# Side-chain swaps in a nanobody against a plant dynein light chain

The target is a dynein light chain from a land plant. The site is a helical surface with adjoining loops, where nonpolar and aromatic side chains lie beside charged ones. Every structure and binding outcome here is a computed prediction, and none comes from an assay.

Target sequence: MLEGKAVVRETDMPTLMQSHAMELAYKALDLHEVSDCRSIAHYIKQKFDEAYGPAWHCVVGKDFGSCITHFCGSFIFFHVEMMEFLIFKDGRESSESREEAIGVLQNGSLSD

Starting nanobody sequence: EVQLVESGGGLVQAGGSLRLSCVASGIDLSTRIIAWYRQPPGNERDWVATIFQDFIMYADSVKGRFTVSRDNAKNTLYLQMNSLEPEDTATYYCWDYFNEIWGQGTLVTVSS

Here is the predicted structure of the unmutated complex.
């Protein structure tokens, strides 16, 4: 029922990884009450950690601002109906990619 | 039936190299999210690396020392392990994310 309803706002992930993120969002919304954003986020984070290694982060909600640092190729922001999904990876596992990715959330305002 | 079979483990001195193989049947490795995990004696399984088409990620602890590759004609995934350390001692598994299928594992022992 929700398949195909995801709308990507911003991402630097490979296309197949984007599709994986959207499918997990659909499954999480089927498995959990829509008001239970923590369980939805936890489900998605755990599946991404299993697939691509720790540590991924996931934020789910209806209306939020965000400013994050992330590794190159490890970011997606999309919505399914009224729910916004932010998935990204950051940490100390790759310093080179991190510098290039810092401004991704501010697409048109990258100064580097 | 999906089956993953690891091989290539053995005893090696610190600083040495080994190449592990994971032969798959019942799935096409070129289209799947496949990971290498390892389980040190008496510990939990740790993520080592993931391959998804041309996308490859490594755990920080092995980055620069381990290399993943795939031979599509043989439907085989490889893990080339260089500069081995005693901390790399573990049973190594390949894992199919989608089917949640593990191989039987291959033991790597790195002596100091």
């Amino acid at each position: 029922m929700l398949e195909g309803k995801a709308v990507v706002r911003e991402t630097d992930m490979p296309t197949l990884m984007q599709s994986h993120a959207m499918e997990l969002a659909y499954k999480a919304l089927d498995l959990h009450e829509v008001s239970d954003c923590r369980s939805i986020a936890h489900y998605i984070k755990q599946k991404f950690d299993e697939a691509y290694g720790p540590a991924w982060h996931c934020v789910v909600g209806k209306d939020f601002g965000s400013c994050i640092t992330h590794f190159c190729g490890s970011f997606i922001f999309f919505h399914v109906e009224m729910m916004e999904f932010l998935i990204f990876k950051d940490g100390r596992e790759s310093s080179e990619s991190r510098e290039e990715a810092i401004g991704v959330l501010q697409n048109g305002s990258l100064s580097d | 039936e999906v089956q993953l079979v690891e091989s290539g483990g053995g005893l090696v001195q610190a600083g040495g190299s080994l190449r592990l193989s994971c032969v798959a049947s019942g799935i096409d490795l070129s289209t799947r999210i496949i990971a290498w995990y390892r389980q040190p004696p008496g510990n939990e399984r740790d993520w080592v690396a993931t391959i998804f088409q041309d996308f490859i990620m490594y755990a920080d602890s092995v980055k620069g020392r381990f290399t993943v590759s795939r031979d599509n004609a043989k439907n085989t995934l490889y893990l080339q392990m260089n500069s081995l350390e005693p901390e790399d001692t573990a049973t190594y598994y390949c894992w199919d994310y989608f089917n949640e299928i593990w191989g039987q594992g291959t033991l790597v022992t790195v002596s100091s």

Numbering runs sequentially along each chain and follows no antibody scheme. The nanobody's CDR2 loop faces target Pro14, Leu16, Met17 and Tyr52, while CDR3 meets His20, Lys47, Glu50 and Ala51. All swaps are in the binder. Each variant is built on and compared with the baseline, the best design up to that point.

## 1. Positions 33, 52 and 97

The swaps are isoleucine 33 to leucine, phenylalanine 52 to leucine and tyrosine 97 to lysine. Ile33 touches target His20, Ala51 and Tyr52, and Phe52 touches target Leu16 and Tyr52. Tyr97 hydrogen-bonds to target His20 and lies against it, Lys47, Glu50 and Ala51.

With these swaps, binding would probably be severely compromised. The binder shifts, Leu33 loses His20, Leu52 loses target Tyr52, and Lys97 retains only His20, hydrogen bond included. The salt bridge from binder Glu100 to target Lys47 also breaks. Thinner packing is a likely cause.

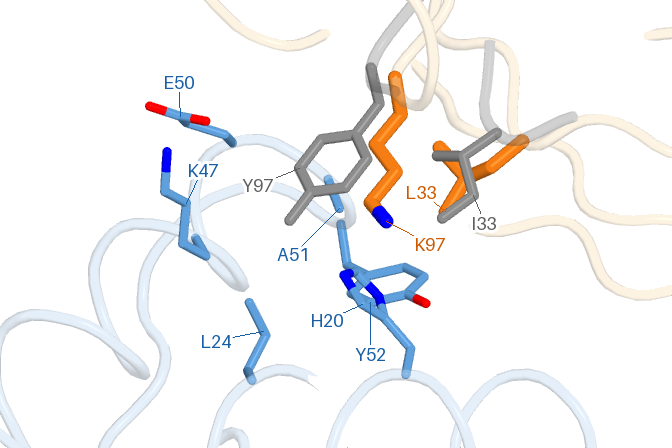
Tyrosine 97 to lysine and isoleucine 33 to leucine near target His20, Lys47 and Ala51, with old side chains gray, new ones orange and target residues blue. The close-ups each come from a single predicted structure, whose polar contacts are dashed; the text goes by what most predictions agree on, which may be fewer bonds.

## 2. Positions 33 and 58

This variant changes isoleucine 33 to phenylalanine and tyrosine 58 to lysine. Ile33 sits against target His20, Ala51 and Tyr52, whereas Tyr58 has no stable contact.

The predicted binding outlook is strongly negative. No reliable bound arrangement emerges. A ring may be too bulky at 33, though the lysine could also contribute.

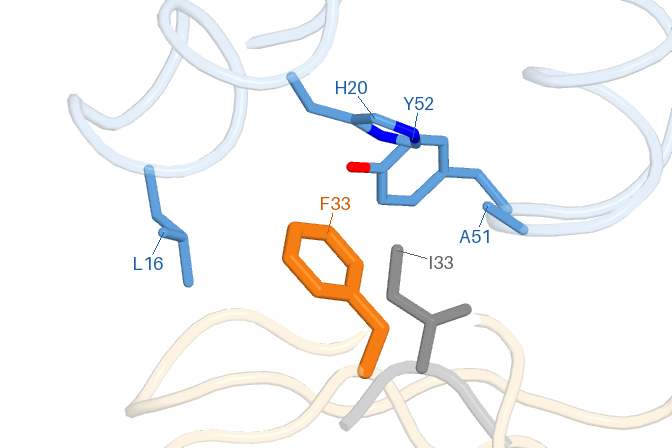
Isoleucine 33 to phenylalanine beside target Leu16, His20, Ala51 and Tyr52.

## 3. Positions 52 and 55

Two CDR2 residues change, phenylalanine 52 to tyrosine and phenylalanine 55 to methionine. The first touches target Leu16 and Tyr52, and the second target Pro14, Met17 and Tyr52.

The variant shows improved predicted binding and becomes the baseline. Binder Tyr52 touches only Leu16, and Met55 keeps all its predecessor's partners. Flexible methionine may fit this nonpolar patch more easily, but the contacts do not explain the gain or assign it to either swap.

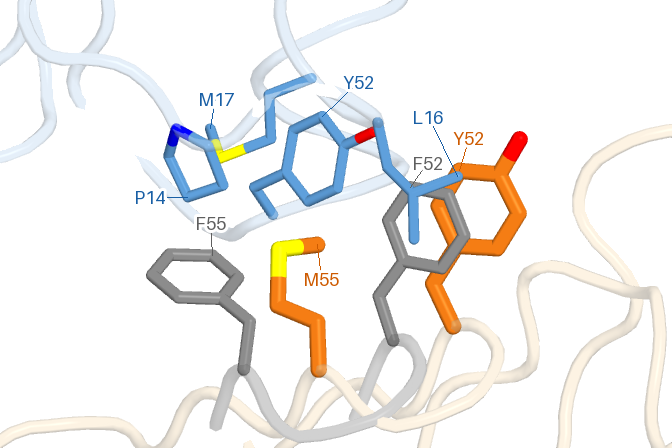
Phenylalanine 55 to methionine and phenylalanine 52 to tyrosine with target Pro14, Leu16, Met17 and Tyr52.

## 4. Positions 52, 95 and 97

The swaps are tyrosine 52 to histidine, tryptophan 95 to phenylalanine and tyrosine 97 to arginine. The old residues rest on target Leu16, Glu50 and the surface around His20, respectively.

The modelled interaction loses much of the baseline's strength. The binder cannot be placed with confidence. Arginine may be repelled by target Lys47, and the two smaller rings offer less packing surface.

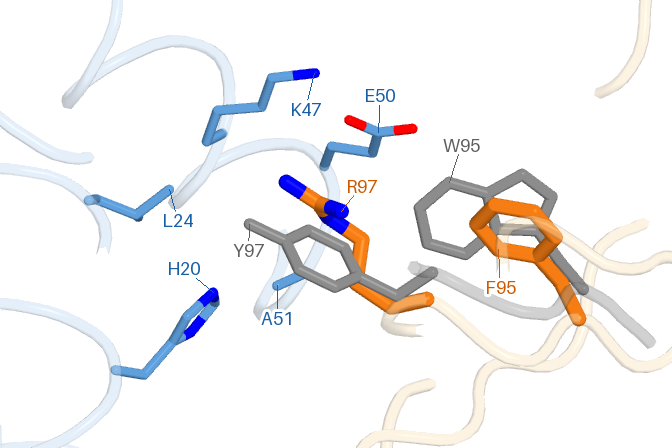
Tyrosine 97 to arginine and tryptophan 95 to phenylalanine near target His20, Lys47 and Glu50.

## 5. Positions 50 and 57

Here the changes are threonine 50 to valine and methionine 57 to isoleucine. Thr50 hydrogen-bonds to the backbone of target Ala51, and Met57 leans on target Tyr52.

If both were made, binding would probably be badly compromised. The bound position is uncertain. Valine resembles threonine in shape but lacks its hydrogen-bonding hydroxyl, and isoleucine has less reach than methionine. Either could matter.

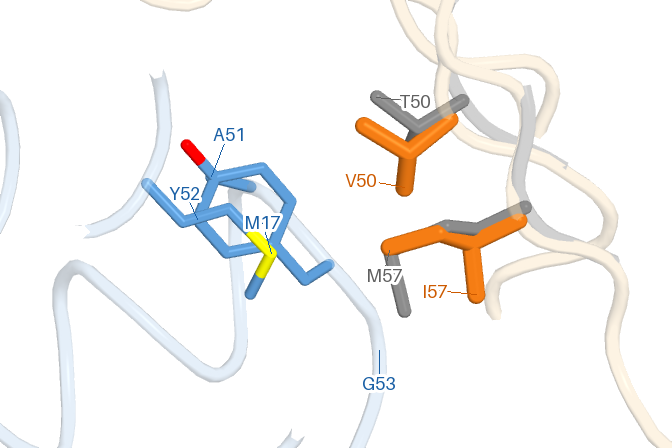
Methionine 57 to isoleucine and threonine 50 to valine, overlaid on the earlier pose, with target Met17, Ala51 and Tyr52.

## 6. Positions 52, 55 and 57

This variant combines tyrosine 52 to phenylalanine, methionine 55 to leucine and methionine 57 to arginine. Binder Tyr52 touches target Leu16, Met55 covers target Pro14, Met17 and Tyr52, and Met57 shares that tyrosine.

The computed binding outlook is negative. The binder moves, and although Phe52 stays on Leu16, neither Leu55 nor Arg57 finds a lasting partner. A charge beside the nonpolar patch may displace the loop.

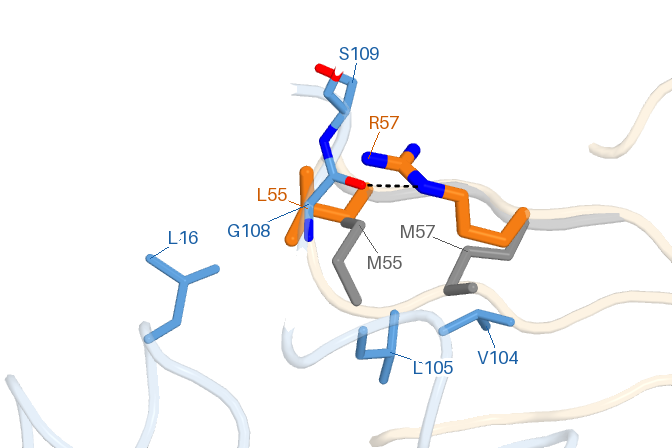
Methionine 55 to leucine and methionine 57 to arginine, with the old binder overlaid on the new pose, near target Leu16, Val104 and Leu105.

## 7. Positions 55 and 97

The swaps are methionine 55 to arginine and tyrosine 97 to phenylalanine. Met55 lies on target Pro14, Met17 and Tyr52, and Tyr97 hydrogen-bonds to target His20.

The variant shows greatly reduced predicted binding. It has no dependable docking position. Arginine brings charge to a nonpolar patch and phenylalanine cannot form the hydrogen bond, so both are plausible causes.

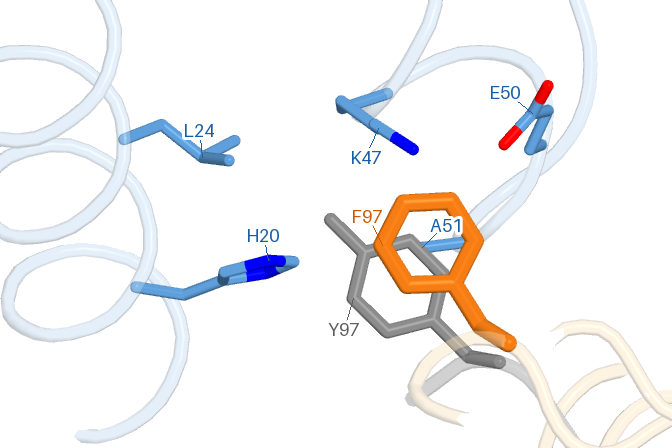
Tyrosine 97 to phenylalanine, overlaid on the earlier pose, with target His20, Lys47, Glu50 and Ala51.

## 8. Positions 52, 57 and 97

The changes are tyrosine 52 to tryptophan, methionine 57 to arginine and tyrosine 97 to histidine. The old side chains meet target Leu16, Tyr52 and the His20 region, respectively.

The predicted interaction is far weaker than the baseline's. No clear complex emerges. Added bulk at 52, charge at 57 and a shorter ring at 97 could each disturb the fit.

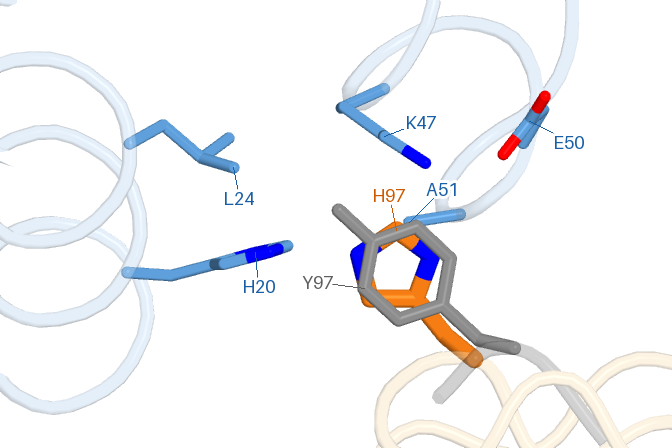
Tyrosine 97 to histidine among target His20, Leu24, Lys47, Glu50 and Ala51.

## 9. Positions 33 and 52

This variant pairs isoleucine 33 to tryptophan with tyrosine 52 to alanine. In the baseline, Ile33 touches target Ala51 and binder Tyr52 touches target Leu16.

These swaps would probably impair binding severely. The binder's placement is unreliable. Tryptophan may crowd the helix at Ala51, while alanine is probably too short to cover Leu16.

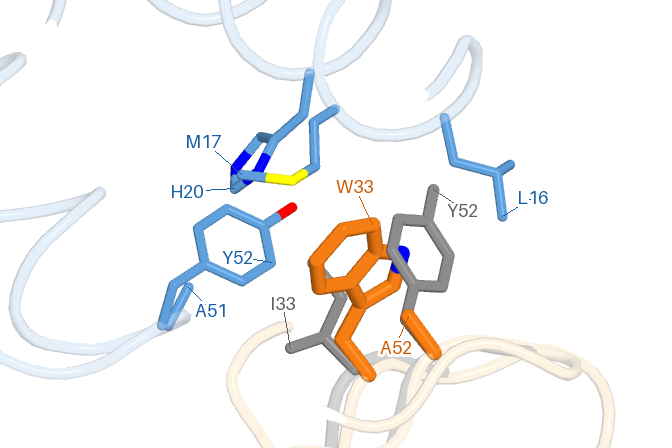
Isoleucine 33 to tryptophan and tyrosine 52 to alanine, overlaid on the earlier pose, with target Leu16, His20 and Ala51.

## 10. Positions 52, 53 and 97

The swaps are tyrosine 52 to leucine, glutamine 53 to isoleucine and tyrosine 97 to phenylalanine. The first two residues flank target Leu16, and the third hydrogen-bonds to target His20.

The outlook for binding is predicted to be very poor. No trustworthy arrangement is found. Greater hydrophobicity around Leu16 apparently does not compensate for a lost ring at 52 and a lost hydroxyl at 97.

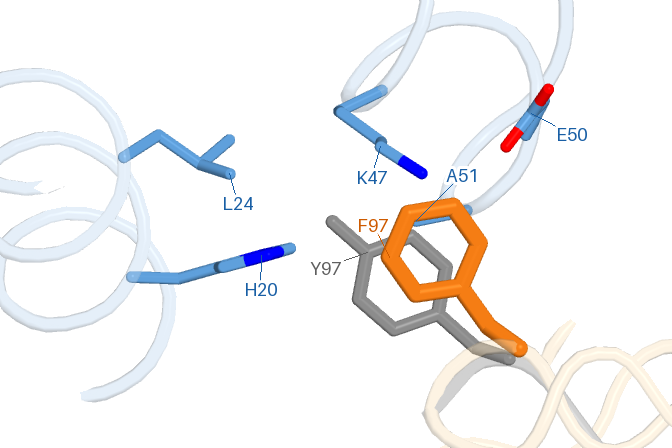
Tyrosine 97 to phenylalanine, overlaid on the earlier pose, near target His20, Leu24 and Lys47.

## 11. Positions 33 and 52

Here isoleucine 33 to tyrosine accompanies tyrosine 52 to leucine. The old residues contact target Ala51 and Leu16, respectively.

The variant shows sharply reduced computed binding. Its position on the target is unresolved. Phenylalanine, tryptophan and tyrosine at 33 all give this result, which suggests limited room, although each comes with another swap.

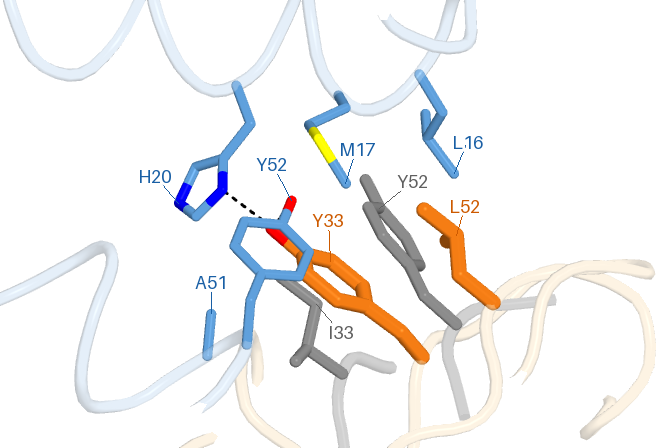
Isoleucine 33 to tyrosine and tyrosine 52 to leucine with target Leu16, His20, Ala51 and Tyr52.

## 12. Positions 52 and 97

The changes are tyrosine 52 to tryptophan and tyrosine 97 to histidine. Binder Tyr52 rests on target Leu16, while Tyr97 spans target His20, Lys47, Glu50 and Ala51.

The modelled interaction loses considerable strength against the baseline. Trp52 touches both Leu16 and His20, and His97 keeps the His20 hydrogen bond and every partner except Glu50. These modest differences do not explain so large a loss, but they suggest that the hydrogen bond alone is insufficient.

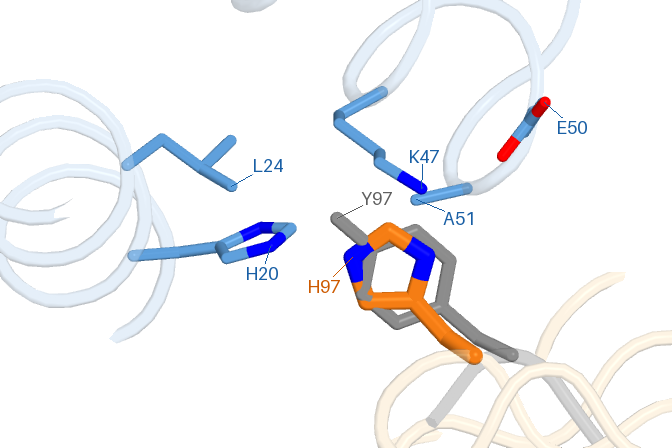
Tyrosine 97 to histidine facing target His20, Lys47, Glu50 and Ala51.

## 13. Positions 55 and 57

The swaps are methionine 55 to leucine and methionine 57 to arginine. Both methionines touch target Tyr52, and Met55 also reaches Pro14 and Met17.

If these were made, binding would probably be compromised. The binder shifts, Leu55 moves to target Leu16, Arg57 only grazes target Leu105 and Leu110, and binder Thr50 stops packing against Ala51. The result resembles variant 6, so that loss does not require the swap at 52.

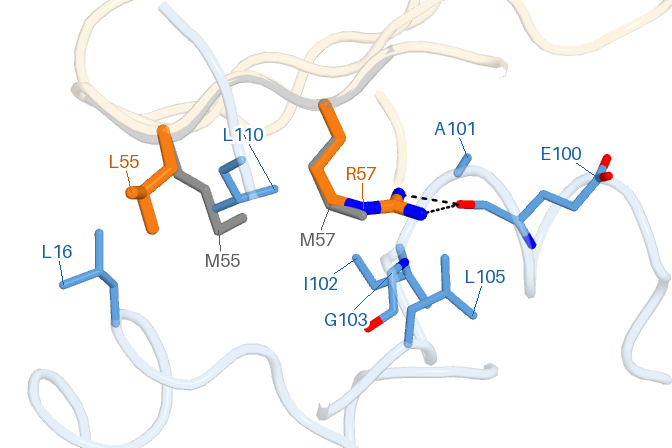
Methionine 57 to arginine and methionine 55 to leucine, with the old binder overlaid on the new pose, near target Leu16, Leu105 and Leu110.

## 14. Positions 28, 52 and 55

This variant combines aspartate 28 to threonine, tyrosine 52 to phenylalanine and methionine 55 to leucine. Asp28 has no stable contact, binder Tyr52 touches target Leu16, and Met55 covers target Pro14, Met17 and Tyr52.

The predicted binding outlook is about neutral, and the baseline stays. Thr28 makes no lasting contact, Phe52 retains Leu16, and Leu55 keeps Pro14 and Met17. Both interface swaps seem tolerated, which points to Arg57 as the liability in variants 6 and 13.

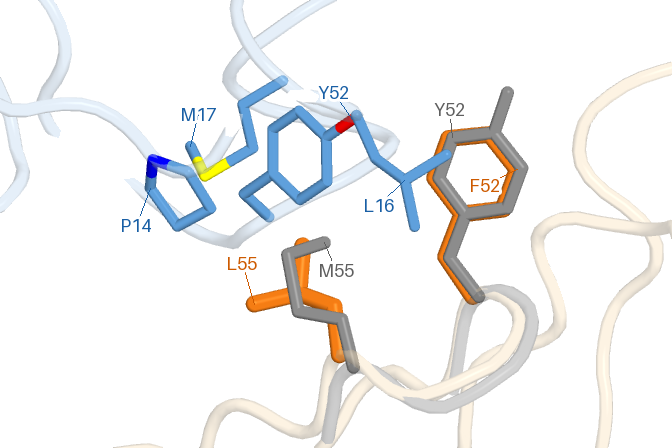
Methionine 55 to leucine and tyrosine 52 to phenylalanine with target Pro14, Leu16, Met17 and Tyr52.

## 15. Positions 32, 55 and 99

The swaps are arginine 32 to histidine, methionine 55 to leucine and asparagine 99 to threonine. Of the old residues, only Met55 consistently touches the target, at Pro14, Met17 and Tyr52.

The variant shows improved predicted binding, and all three swaps enter the baseline. Leu55 contacts only Met17, His32 and Thr99 have no regular partners, and binder Tyr97 loses target Glu50. The contacts do not account for the gain, which might arise indirectly through loop shape or charge.

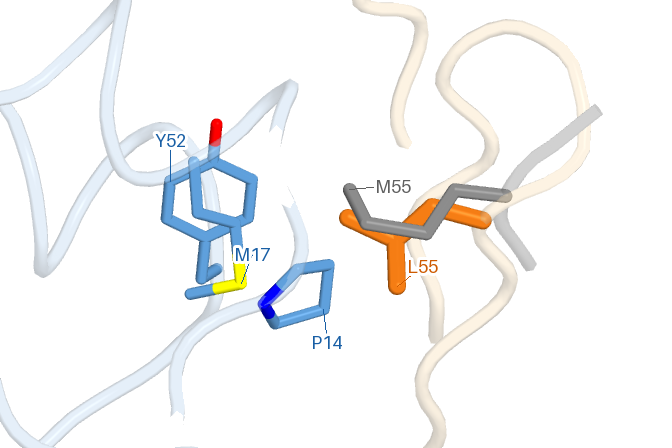
Methionine 55 to leucine beside target Pro14, Met17 and Tyr52.

## 16. Positions 32 and 97

The changes are histidine 32 to glutamate and tyrosine 97 to phenylalanine. His32 has no stable contact, while Tyr97 hydrogen-bonds to target His20 and also touches Lys47 and Ala51.

The computed interaction falls far below the baseline's strength. The binder shifts, and Phe97 keeps the same neighbors without the hydrogen bond. The missing hydroxyl is a likely cause, though Glu32, which has no steady partner, adds a charge that may also matter.

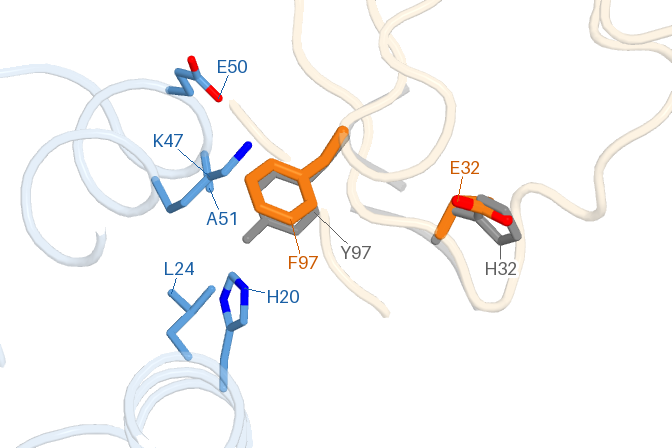
Tyrosine 97 to phenylalanine and histidine 32 to glutamate with target His20, Lys47 and Ala51.

## 17. Positions 95 and 100

The swaps, both in CDR3, are tryptophan 95 to phenylalanine and glutamate 100 to tyrosine. Trp95 lies against target Glu50, and binder Glu100 forms a salt bridge with target Lys47.

With both in place, binding would probably be much weaker. No convincing bound position is found. Tyrosine cannot supply the charge that pairs with Lys47, and phenylalanine may cover Glu50 less well.

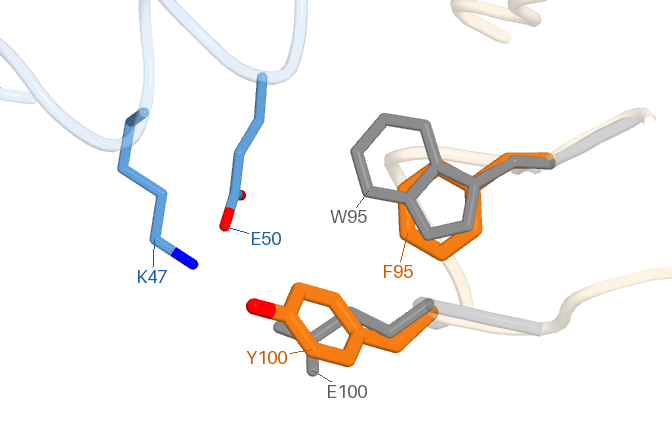
Glutamate 100 to tyrosine and tryptophan 95 to phenylalanine, overlaid on the earlier pose, with target Lys47 and Glu50.

## 18. Positions 50, 52 and 97

This variant combines threonine 50 to valine, tyrosine 52 to tryptophan and tyrosine 97 to arginine. Thr50 and Tyr97 hydrogen-bond to the target's Ala51 backbone and His20, respectively, and binder Tyr52 touches target Leu16.

The modelled binding outlook is strongly negative. The complex is poorly defined. Removing a backbone hydrogen bond and placing a positive charge near target Lys47 may both contribute, as may the larger ring.

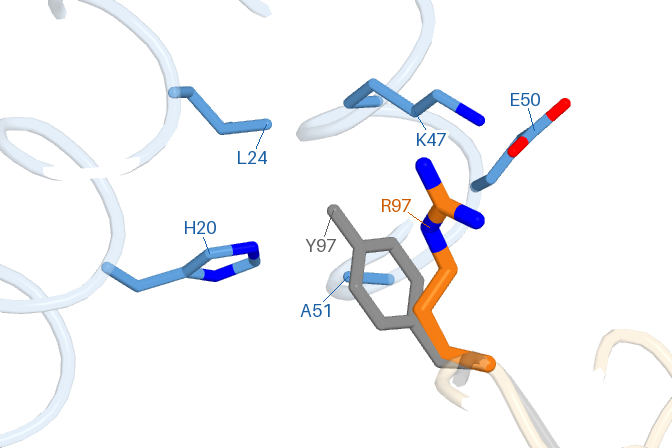
Tyrosine 97 to arginine, overlaid on the earlier pose, near target His20, Lys47 and Glu50.

## 19. Positions 56 and 57

The swaps are isoleucine 56 to leucine and methionine 57 to arginine. Ile56 has no stable contact, and Met57 lies against target Met17 and Tyr52.

The variant shows greatly reduced predicted binding. It cannot be docked with confidence. Every variant carrying Arg57 loses ground, which suggests that its charge suits this nonpolar surface poorly.

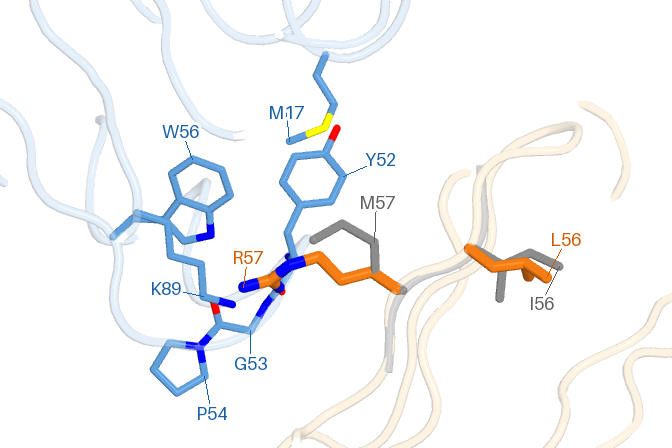
Methionine 57 to arginine and isoleucine 56 to leucine, overlaid on the earlier pose, near target Met17, Tyr52 and Pro54.

## The resulting design

Variant 15 is the best overall, with a confidently modelled interface and far better predicted binding than the start. It carries arginine 32 to histidine, phenylalanine 52 to tyrosine, phenylalanine 55 to leucine and asparagine 99 to threonine.

Final nanobody sequence: EVQLVESGGGLVQAGGSLRLSCVASGIDLSTHIIAWYRQPPGNERDWVATIYQDLIMYADSVKGRFTVSRDNAKNTLYLQMNSLEPEDTATYYCWDYFTEIWGQGTLVTVSS

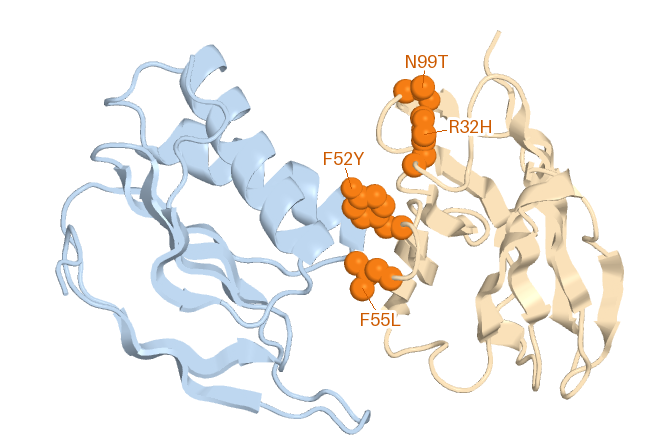
The final complex, with the target pale blue, the binder pale orange and side chains that differ from the start as orange spheres.

## What the target wants from a binder

Because the swaps come in groups, preferences at single positions are inferences. In CDR3, the predictions favor tyrosine at 97, which both packs against and hydrogen-bonds to target His20, tryptophan at 95 against target Glu50, and glutamate at 100 opposite target Lys47. At the center, they favor a compact isoleucine at 33 and a threonine at 50 that bonds to the target's Ala51 backbone.

On the nonpolar patch, they favor tyrosine or phenylalanine at 52 over target Leu16, leucine or methionine at 55 over Met17, and methionine at 57 against target Met17 and Tyr52. Binder Gln53 on Leu16 remains in place, as do the unvaried framework residues Tyr37, bonded to the target's Glu50 backbone, Trp47, against target Tyr52 and Gly53, and Asp60, which pairs with target Arg98 in the final model.

The predictions argue against aromatic rings at 33, arginine at 55 or 57, loss of the hydroxyl at 50 or the charge at 100, and every tested replacement for Tyr97.